Fitting a nanobody to ribosomal protein eL20

How does a binder hold on to a surface that mixes exposed strand backbone, small hydrophobic side chains and charges of both signs? Each asks for different chemistry, and any polar group taken out of water needs a new partner. This is the problem posed by the large ribosomal subunit protein eL20 from Methanococcus maripaludis.

The target sequence is: MAKIVRIKGEIVGKDEPMVFTKEYNVLKENDALETMYSEIGSKHAVKRANIKVVEISEISVEEIQSPILKKTLEMN

The starting nanobody (VHH) is: EVQLVESGGGLVQPGGSLRLSCAASGFTIRRVAMSWVRQAPGKGLEWIGVIWVAGETDYNPSLKSLVTISRDNSKNTLYLQMNSLRAEDTATYYCARGKPGGGGNPLAGLDIWGQGTTVTVSS

Here is the predicted structure of the unmutated complex.
């Protein structure tokens, strides 16, 4: 069964650290990590070594904060 | 309840080595960043290093050659390996949950602390 994984992290190596929170509907935790690395790396033009994962958790549907993820789950 | 308990401190001769342990309960150490901090007698808190969720480590540059942080996720335990110890490494060593803070205060991102274990380096 799919699960909702929340990743909290930060991008380092720039003038100011940038924090992020991402939530993914995935089958496995590692899929969320790999999607996050690809998405953040592409969007911010940063290498994987500069993306630091501070916390990873599995959350319930009620805990989802991402508006896009909520909308996506409602369509399905 | 969330707890961190350090152990492994004691008396060691200069040039010696020591491994400190930090047993975590009430949360899963693999899922959060974890740090080590120390406080020498009469001095302020000094951040030592962090292990991130993905397993990479970052260290205080002044201590990088002396310390190695690791963890054993099956035992829910964080470790600090210290080598080539000097008298100035005498301190109380704390493990803490979190990562270095921004804005010039590396300790601001640390929310749960252990009670500490004391290391004395003396000839």
């Amino acid at each position: 069964m799919a699960k909702i994984v929340r990743i909290k992290g930060e991008i380092v190596g720039k003038d100011e650290p940038m924090v992020f929170t991402k939530e993914y509907n995935v089958l496995k935790e590692n899929d969320a990590l790999e999607t996050m690395y690809s998405e953040i790396g592409s969007k911010h033009a940063v290498k994987r070594a500069n993306i630091k994962v501070v916390e990873i958790s599995e959350i319930s549907v009620e805990e989802i904060q991402s508006p896009i993820l909520k909308k996506t789950l409602e369509m399905n | 309840e969330v707890q961190l308990v350090e152990s492994g401190g004691g008396l060691v001769q200069p040039g010696g080595s020591l491994r400190l342990s930090c047993a975590a309960s009430g949360f899963t150490i693999r899922r959060v960043a974890m740090s080590w901090v120390r406080q020498a007698p009469g001095k302020g808190l000094e951040w030592i290093g962090v292990i991130w969720v993905a397993g990479e480590t970052d260290y205080n540059p002044s201590l990088k050659s002396l310390v190695t942080i690791s963890r054993d996720n099956s035992k829910n335990t964080l470790y600090l390996q210290m080598n080539s110890l000097r008298a100035e490494d005498t301190a109380t060593y704390y493990c803490a949950r979190g990562k270095p803070g921004g804005g010039g205060n590396p300790l601001a991102g640390l929310d749960i602390w252990g009670q500490g274990t004391t290391v004395t380096v003396s000839s």

Residues are numbered sequentially along each chain, without an antibody numbering scheme. All structures and binding effects here are computed, and experiments would be needed to confirm them. Each trial is built on and compared with the reference, meaning the best design so far, beginning with the starting nanobody.

Q: Trial 1 combines R31M, E56Q and D58W. Binder Arg31, in CDR1, forms a salt bridge with target Glu29, and it lies against target Ile56, with their backbones hydrogen-bonded. Binder Glu56 and Asp58, in CDR2, pair with target Lys52. Which way, if any, does predicted binding move?

A: Downward: predicted binding deteriorates, and the reference stays. Met31 keeps the contacts with target Ile56, Gln56 hydrogen-bonds to target Lys52 and the Ile51 backbone, and Trp58 rests on target Val12 and Lys52. The new contacts probably fail to repay the lost salt bridges, although no single replacement can be blamed.

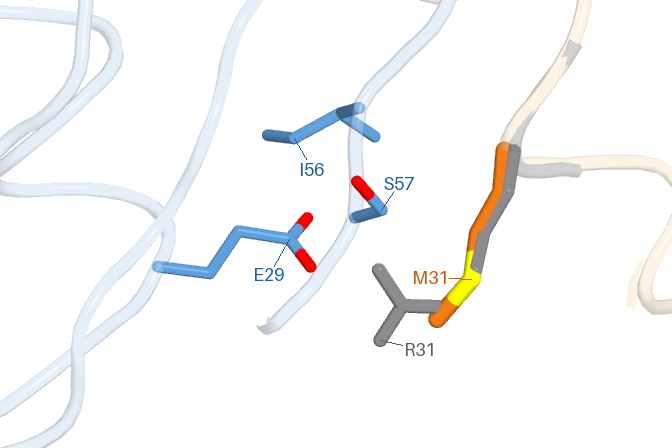
R31M beside target Glu29, Ile56 and Ser57, with the old side chain gray, the new one orange and target residues blue. In every panel, a dashed line is a polar contact in that particular model; some don't hold up in repeat predictions, and the text doesn't count them.

Q: Trial 2 makes R30N in CDR1, where binder Arg30 also pairs with target Glu29. Is binding preserved?

A: Not quite; it is predicted to be slightly reduced, so Arg30 stays. Asn30 finds no lasting partner, and the small cost suggests that this salt bridge contributes little.

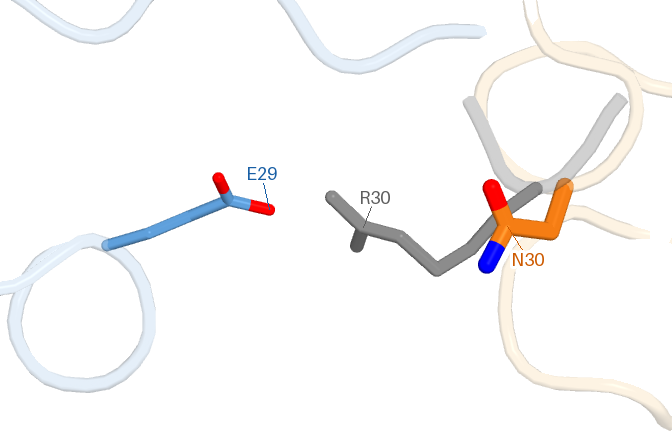
R30N shown with target Glu29.

Q: Trial 3 changes binder Ala54, a CDR2 residue that only grazes Tyr37 on a target helix. Does A54G help or hurt?

A: It hurts predicted binding and is dropped. Gly54 makes only faint contact, while binder Ala33 and Val53 lose their packing on target Val54, and binder Glu56 loses its salt bridge. Glycine's extra flexibility may unsettle a loop that positions other residues.

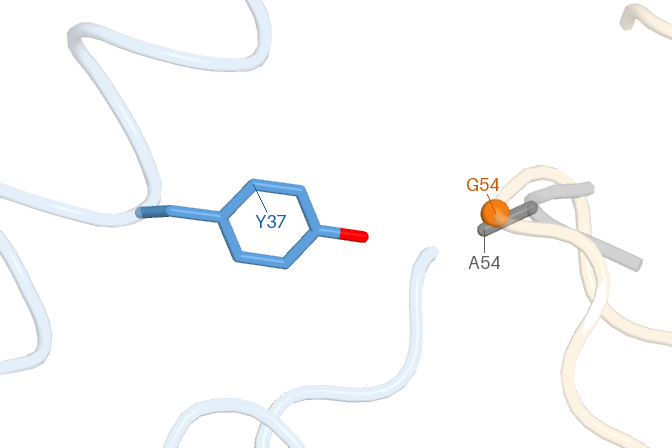
A54G shown with target Tyr37.

Q: Trial 4 makes R31Y alone, replacing the arginine that contacts target Glu29 and Ile56. Would this variant lose grip on the target?

A: Yes, its modelled grip loosens, and the reference is unchanged. Tyr31 keeps the backbone hydrogen bond and lies against target Glu29, but the salt bridge and the packing on target Ile56 go. Binder Ala33 also stops packing on target Val54. A bulky neutral ring beside a carboxylate seems poor compensation.

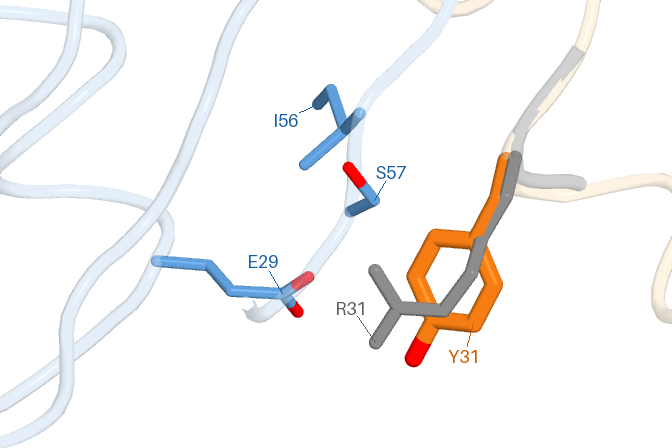
R31Y shown with target Glu29, Ile56 and Ser57.

Q: Trial 5 combines R31N, G98K and G104R. Binder Arg31 contacts target Glu29 and Ile56, while the two CDR3 glycines have no stable contact with the target. Is binding diminished?

A: No; it is predicted to be enhanced, and this design becomes the reference. Asn31 gives up the salt bridge but keeps its hydrogen bond and packing with target Ile56. Lys98 pairs with target Glu10, taking over from binder Lys99, and leans on target Val54. Arg104 pairs with target Glu16 and touches target Pro17.

Nearby, binder Pro100 settles on target Lys8 and Val54, and binder Gly101 gains a backbone hydrogen bond with target Glu10. Broader engagement of CDR3, with positive charges facing acidic residues, probably explains the gain, but the replacements are not separated here.

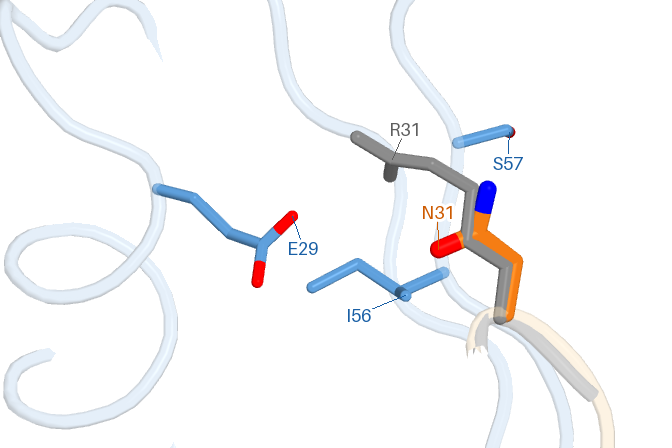
R31N shown with target Glu29, Ile56 and Ser57.

Q: Trial 6 makes W52Y in CDR2, where binder Trp52 lies against target Lys52 and Val54. In which direction, if any, does binding change?

A: There is no clear predicted change, and the reference keeps Trp52. Tyr52 covers the same residues and adds target Val53, while binder Glu56 and Asp58 lose their salt bridges to target Lys52. Either aromatic ring appears to suit this surface.

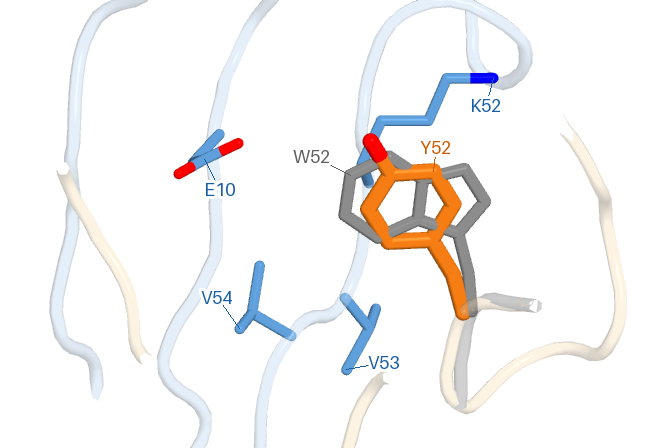
W52Y shown with target Glu10, Lys52, Val53 and Val54.

Q: Trial 7 combines A33L, D58W and G103W. Binder Ala33, in CDR1, sits against target Val54, with their backbones hydrogen-bonded. Binder Asp58 pairs with target Lys52, and binder Gly103, in CDR3, brushes target Pro17. Is binding preserved?

A: No, predicted binding is greatly reduced, and the replacements are discarded. No reliable bound arrangement emerges, so new contacts cannot be described. Leucine may crowd a place where the backbones must approach closely, but either tryptophan could also be responsible.

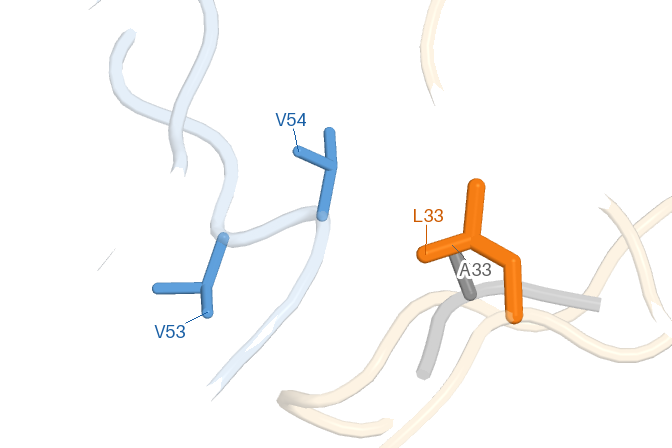
A33L shown with target Val53 and Val54.

Q: Trial 8 changes binder Val53 in CDR2. Its backbone hydrogen-bonds to that of the target's own Val53, and it nestles along the target strand from Val53 to Ile56. Does V53M help or hurt?

A: It hurts predicted binding severely, so valine stays. The nanobody can no longer be placed on the target with confidence. Valine is compact and beta-branched, well suited to strand pairing, and the longer, more flexible methionine probably does not fit the same space.

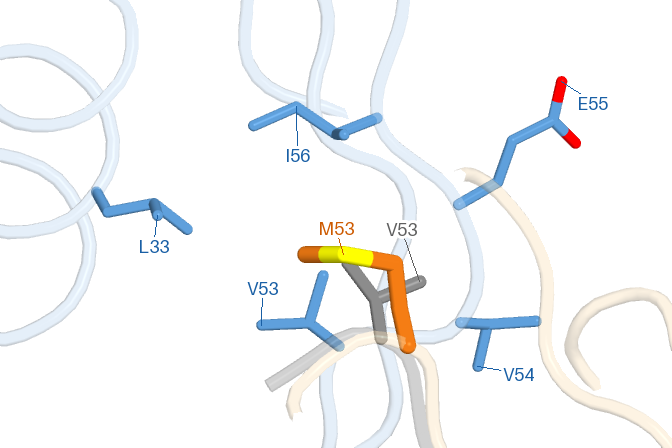
V53M shown with target Leu33, Val53, Val54, Glu55 and Ile56.

Q: Trial 9 makes P100V in CDR3, where binder Pro100 rests on target Lys8 and Val54. Would the variant lose grip?

A: No, its computed grip tightens slightly, and it becomes the reference. Val100 keeps those partners and also reaches target Gly9, Glu10 and Val19. Binder Lys98 loses its salt bridge and binder Arg104 leaves target Pro17, so fuller coverage of the target's strands seems narrowly to outweigh the losses.

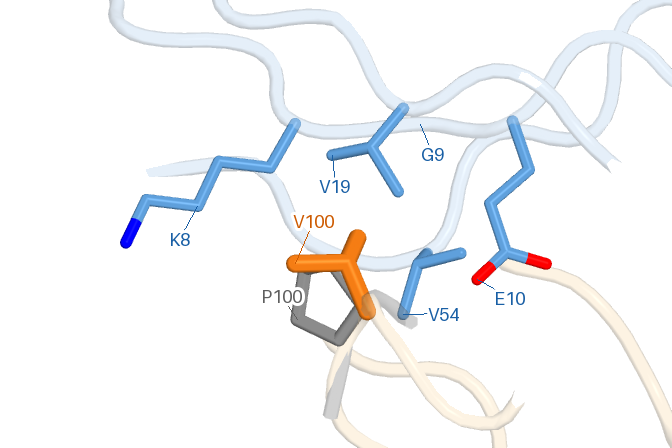
P100V shown with target Lys8, Gly9, Glu10, Val19 and Val54.

Q: Trial 10 combines K98L, V100A and R104G. In the present reference, binder Lys98 only skims target Glu10 and Val54, and binder Val100 covers the patch just described. Binder Arg104 hydrogen-bonds to the backbone of target Lys14 and Asp15 and rests on the latter. Is binding diminished?

A: Yes, it is predicted to be greatly diminished, and none is kept. Leu98 packs against target Val54, but Ala100 hardly reaches it and Gly104 has no steady partner. Binder Val53 also loses some packing, and binder Asp58 its salt bridge. Removing several CDR3 supports together may loosen the wider interface.

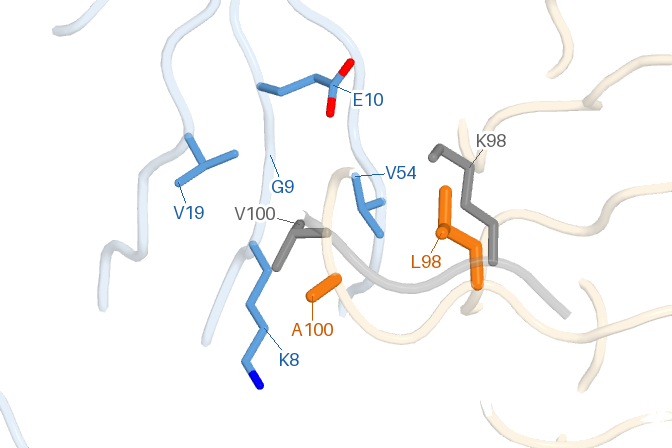
V100A and K98L shown with target Lys8, Gly9, Glu10, Val19 and Val54.

Q: Trial 11 makes V100A alone, replacing the valine that spans target Lys8, Gly9, Glu10, Val19 and Val54. Which way, if any, does binding move?

A: Downward: modelled binding deteriorates, and Val100 stays. Ala100 touches only target Val54. Binder Lys98 regains its salt bridge and binder Arg104 gains a backbone hydrogen bond with target Glu16, yet these do not make up the loss. Alanine is probably too small to cover the patch.

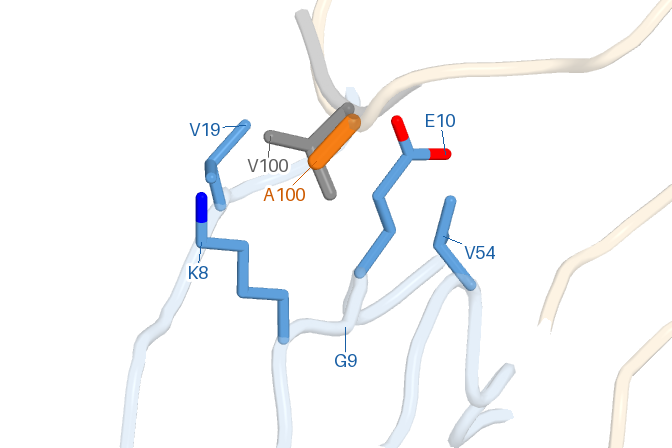
V100A shown with target Lys8, Gly9, Glu10, Val19 and Val54.

Q: Trial 12 makes R30H, again replacing the binder arginine paired with target Glu29. Is binding preserved?

A: Yes, predicted binding is essentially preserved, though without a gain the reference keeps Arg30. His30 makes no persistent contact, while binder Val32 now touches target Glu55 and binder Arg104 gains a backbone hydrogen bond with target Glu16. As with R30N, the salt bridge appears to be of minor value.

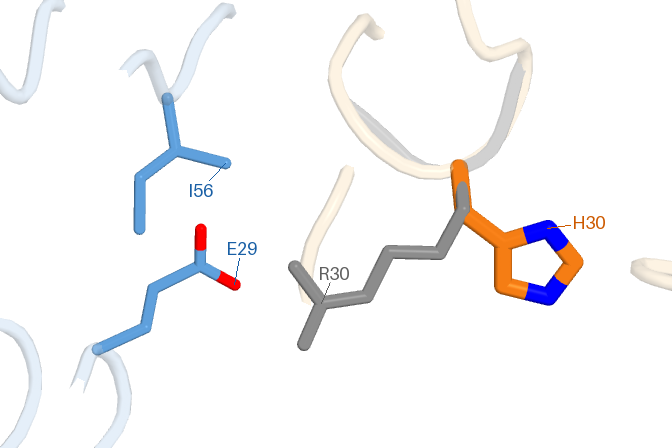
R30H shown with target Glu29 and Ile56.

Q: Trial 13 combines W52Y, A108L and G109A. Binder Trp52 lies on target Lys52 and Val54, whereas Ala108 and Gly109, in CDR3, have no regular contact with the target. Does the combination help or hurt?

A: Neither, by prediction, and the reference stands. Tyr52 again adds target Val53, and binder Lys98 engages target Glu10 and Val54. Leu108 and Ala109 still find no partner. The contacts do not explain why these additions bring no benefit.

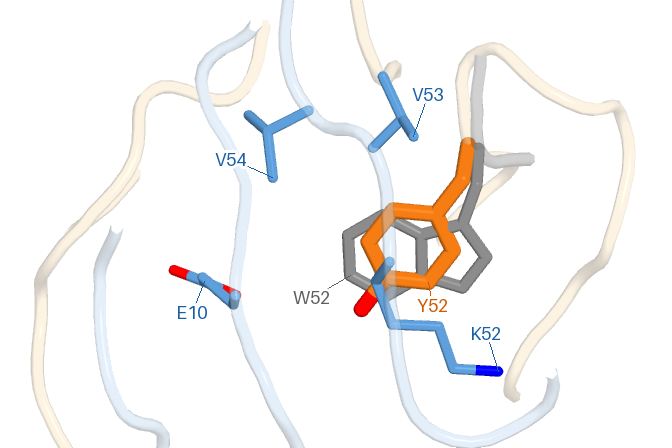
W52Y shown with target Glu10, Lys52, Val53 and Val54.

Q: Trial 14 combines N31L, V100P and R104G. Binder Asn31 holds target Ile56, Val100 covers the strands around target Gly9, and Arg104 bonds to the target loop at Lys14 and Asp15. Would this variant lose grip?

A: Yes, its grip is expected to loosen, and it is set aside. Leu31 keeps the backbone hydrogen bond to target Ile56 but not the packing. Pro100 misses target Gly9 and Glu10, and Gly104 merely brushes target Pro17. Proline alone differs only slightly from valine in trial 9, so the other replacements probably share the cost.

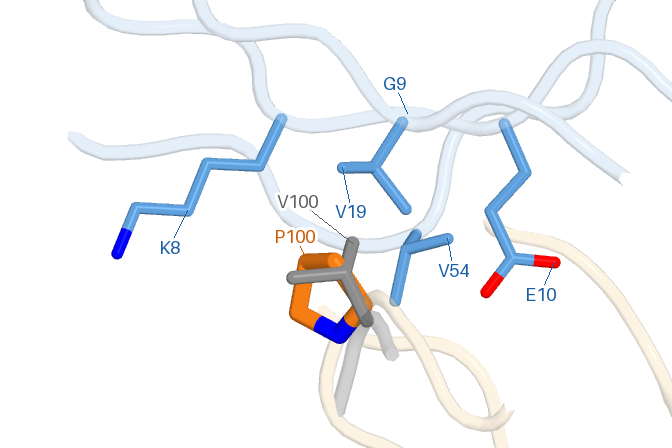
V100P shown with target Lys8, Gly9, Glu10, Val19 and Val54.

Q: Trial 15 combines W52Y, A54V and E56N, all in CDR2. Binder Trp52 lies on target Lys52 and Val54, binder Ala54 grazes target Tyr37, and binder Glu56 now only skims target Ile51 and Lys52. Is binding diminished?

A: No; predicted binding is slightly enhanced, and this design becomes the reference. Tyr52 adds target Val53, the binder's new Val54 reaches Leu33 on the target helix, and Asn56 scarcely meets target Lys52. Binder Lys98 again engages target Glu10 and Val54. Since W52Y is neutral in earlier trials, the hydrophobic contact with the helix is a plausible source of the gain, although E56N may contribute.

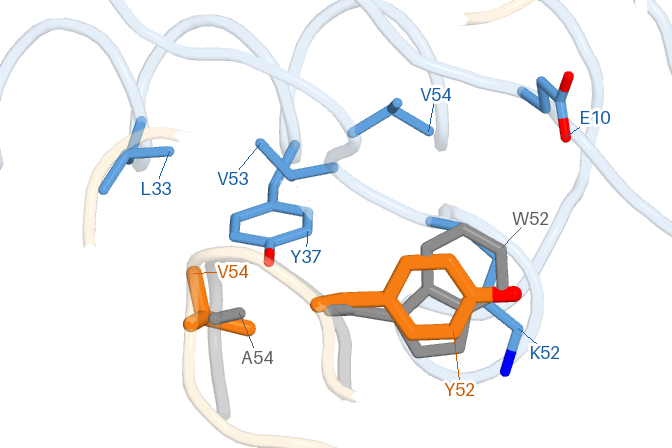
W52Y and A54V shown with target Glu10, Leu33, Tyr37, Lys52, Val53 and Val54.

The design from trial 15 is the best overall. It carries R31N, W52Y, A54V, E56N, G98K, P100V and G104R, and it is predicted to bind far better than the starting nanobody, through a confidently modelled interface.

Its sequence is: EVQLVESGGGLVQPGGSLRLSCAASGFTIRNVAMSWVRQAPGKGLEWIGVIYVVGNTDYNPSLKSLVTISRDNSKNTLYLQMNSLRAEDTATYYCARKKVGGGRNPLAGLDIWGQGTTVTVSS

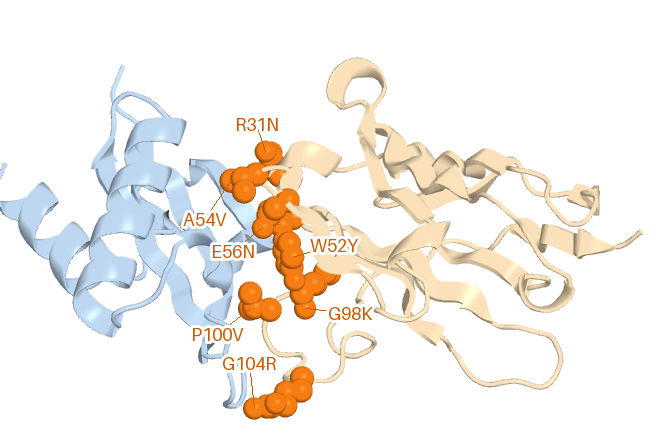
The final complex, with the target pale blue, the binder pale orange and side chains that differ from the start as orange spheres.

What does this target want from a binder? The predictions favor backbone pairing of binder positions 31, 33 and 53 with target Ile56, Val54 and Val53, respectively. The best design has compact side chains there: asparagine, alanine and valine. They also favor valine at binder position 100 to cover the target's strands, either tryptophan or tyrosine at 52, and a small hydrophobic residue at 54 facing the helix.

Around this core, the favored design matches the target's polar groups. Binder Lys98 pairs with target Glu10, binder Lys99 with target Glu55 and binder Asp58 with target Lys52, while binder Arg104 hydrogen-bonds to the target backbone at Lys14. None of these is tested alone, and the pairing of binder Arg30 with target Glu29 seems to matter little.

The predictions argue against methionine at binder position 53, tyrosine at 31, glycine at 54 and alanine at 100. More tentatively, because the evidence comes from combined replacements, they also discourage enlarging Ala33, placing tryptophan at 58 and removing the side chain of Arg104.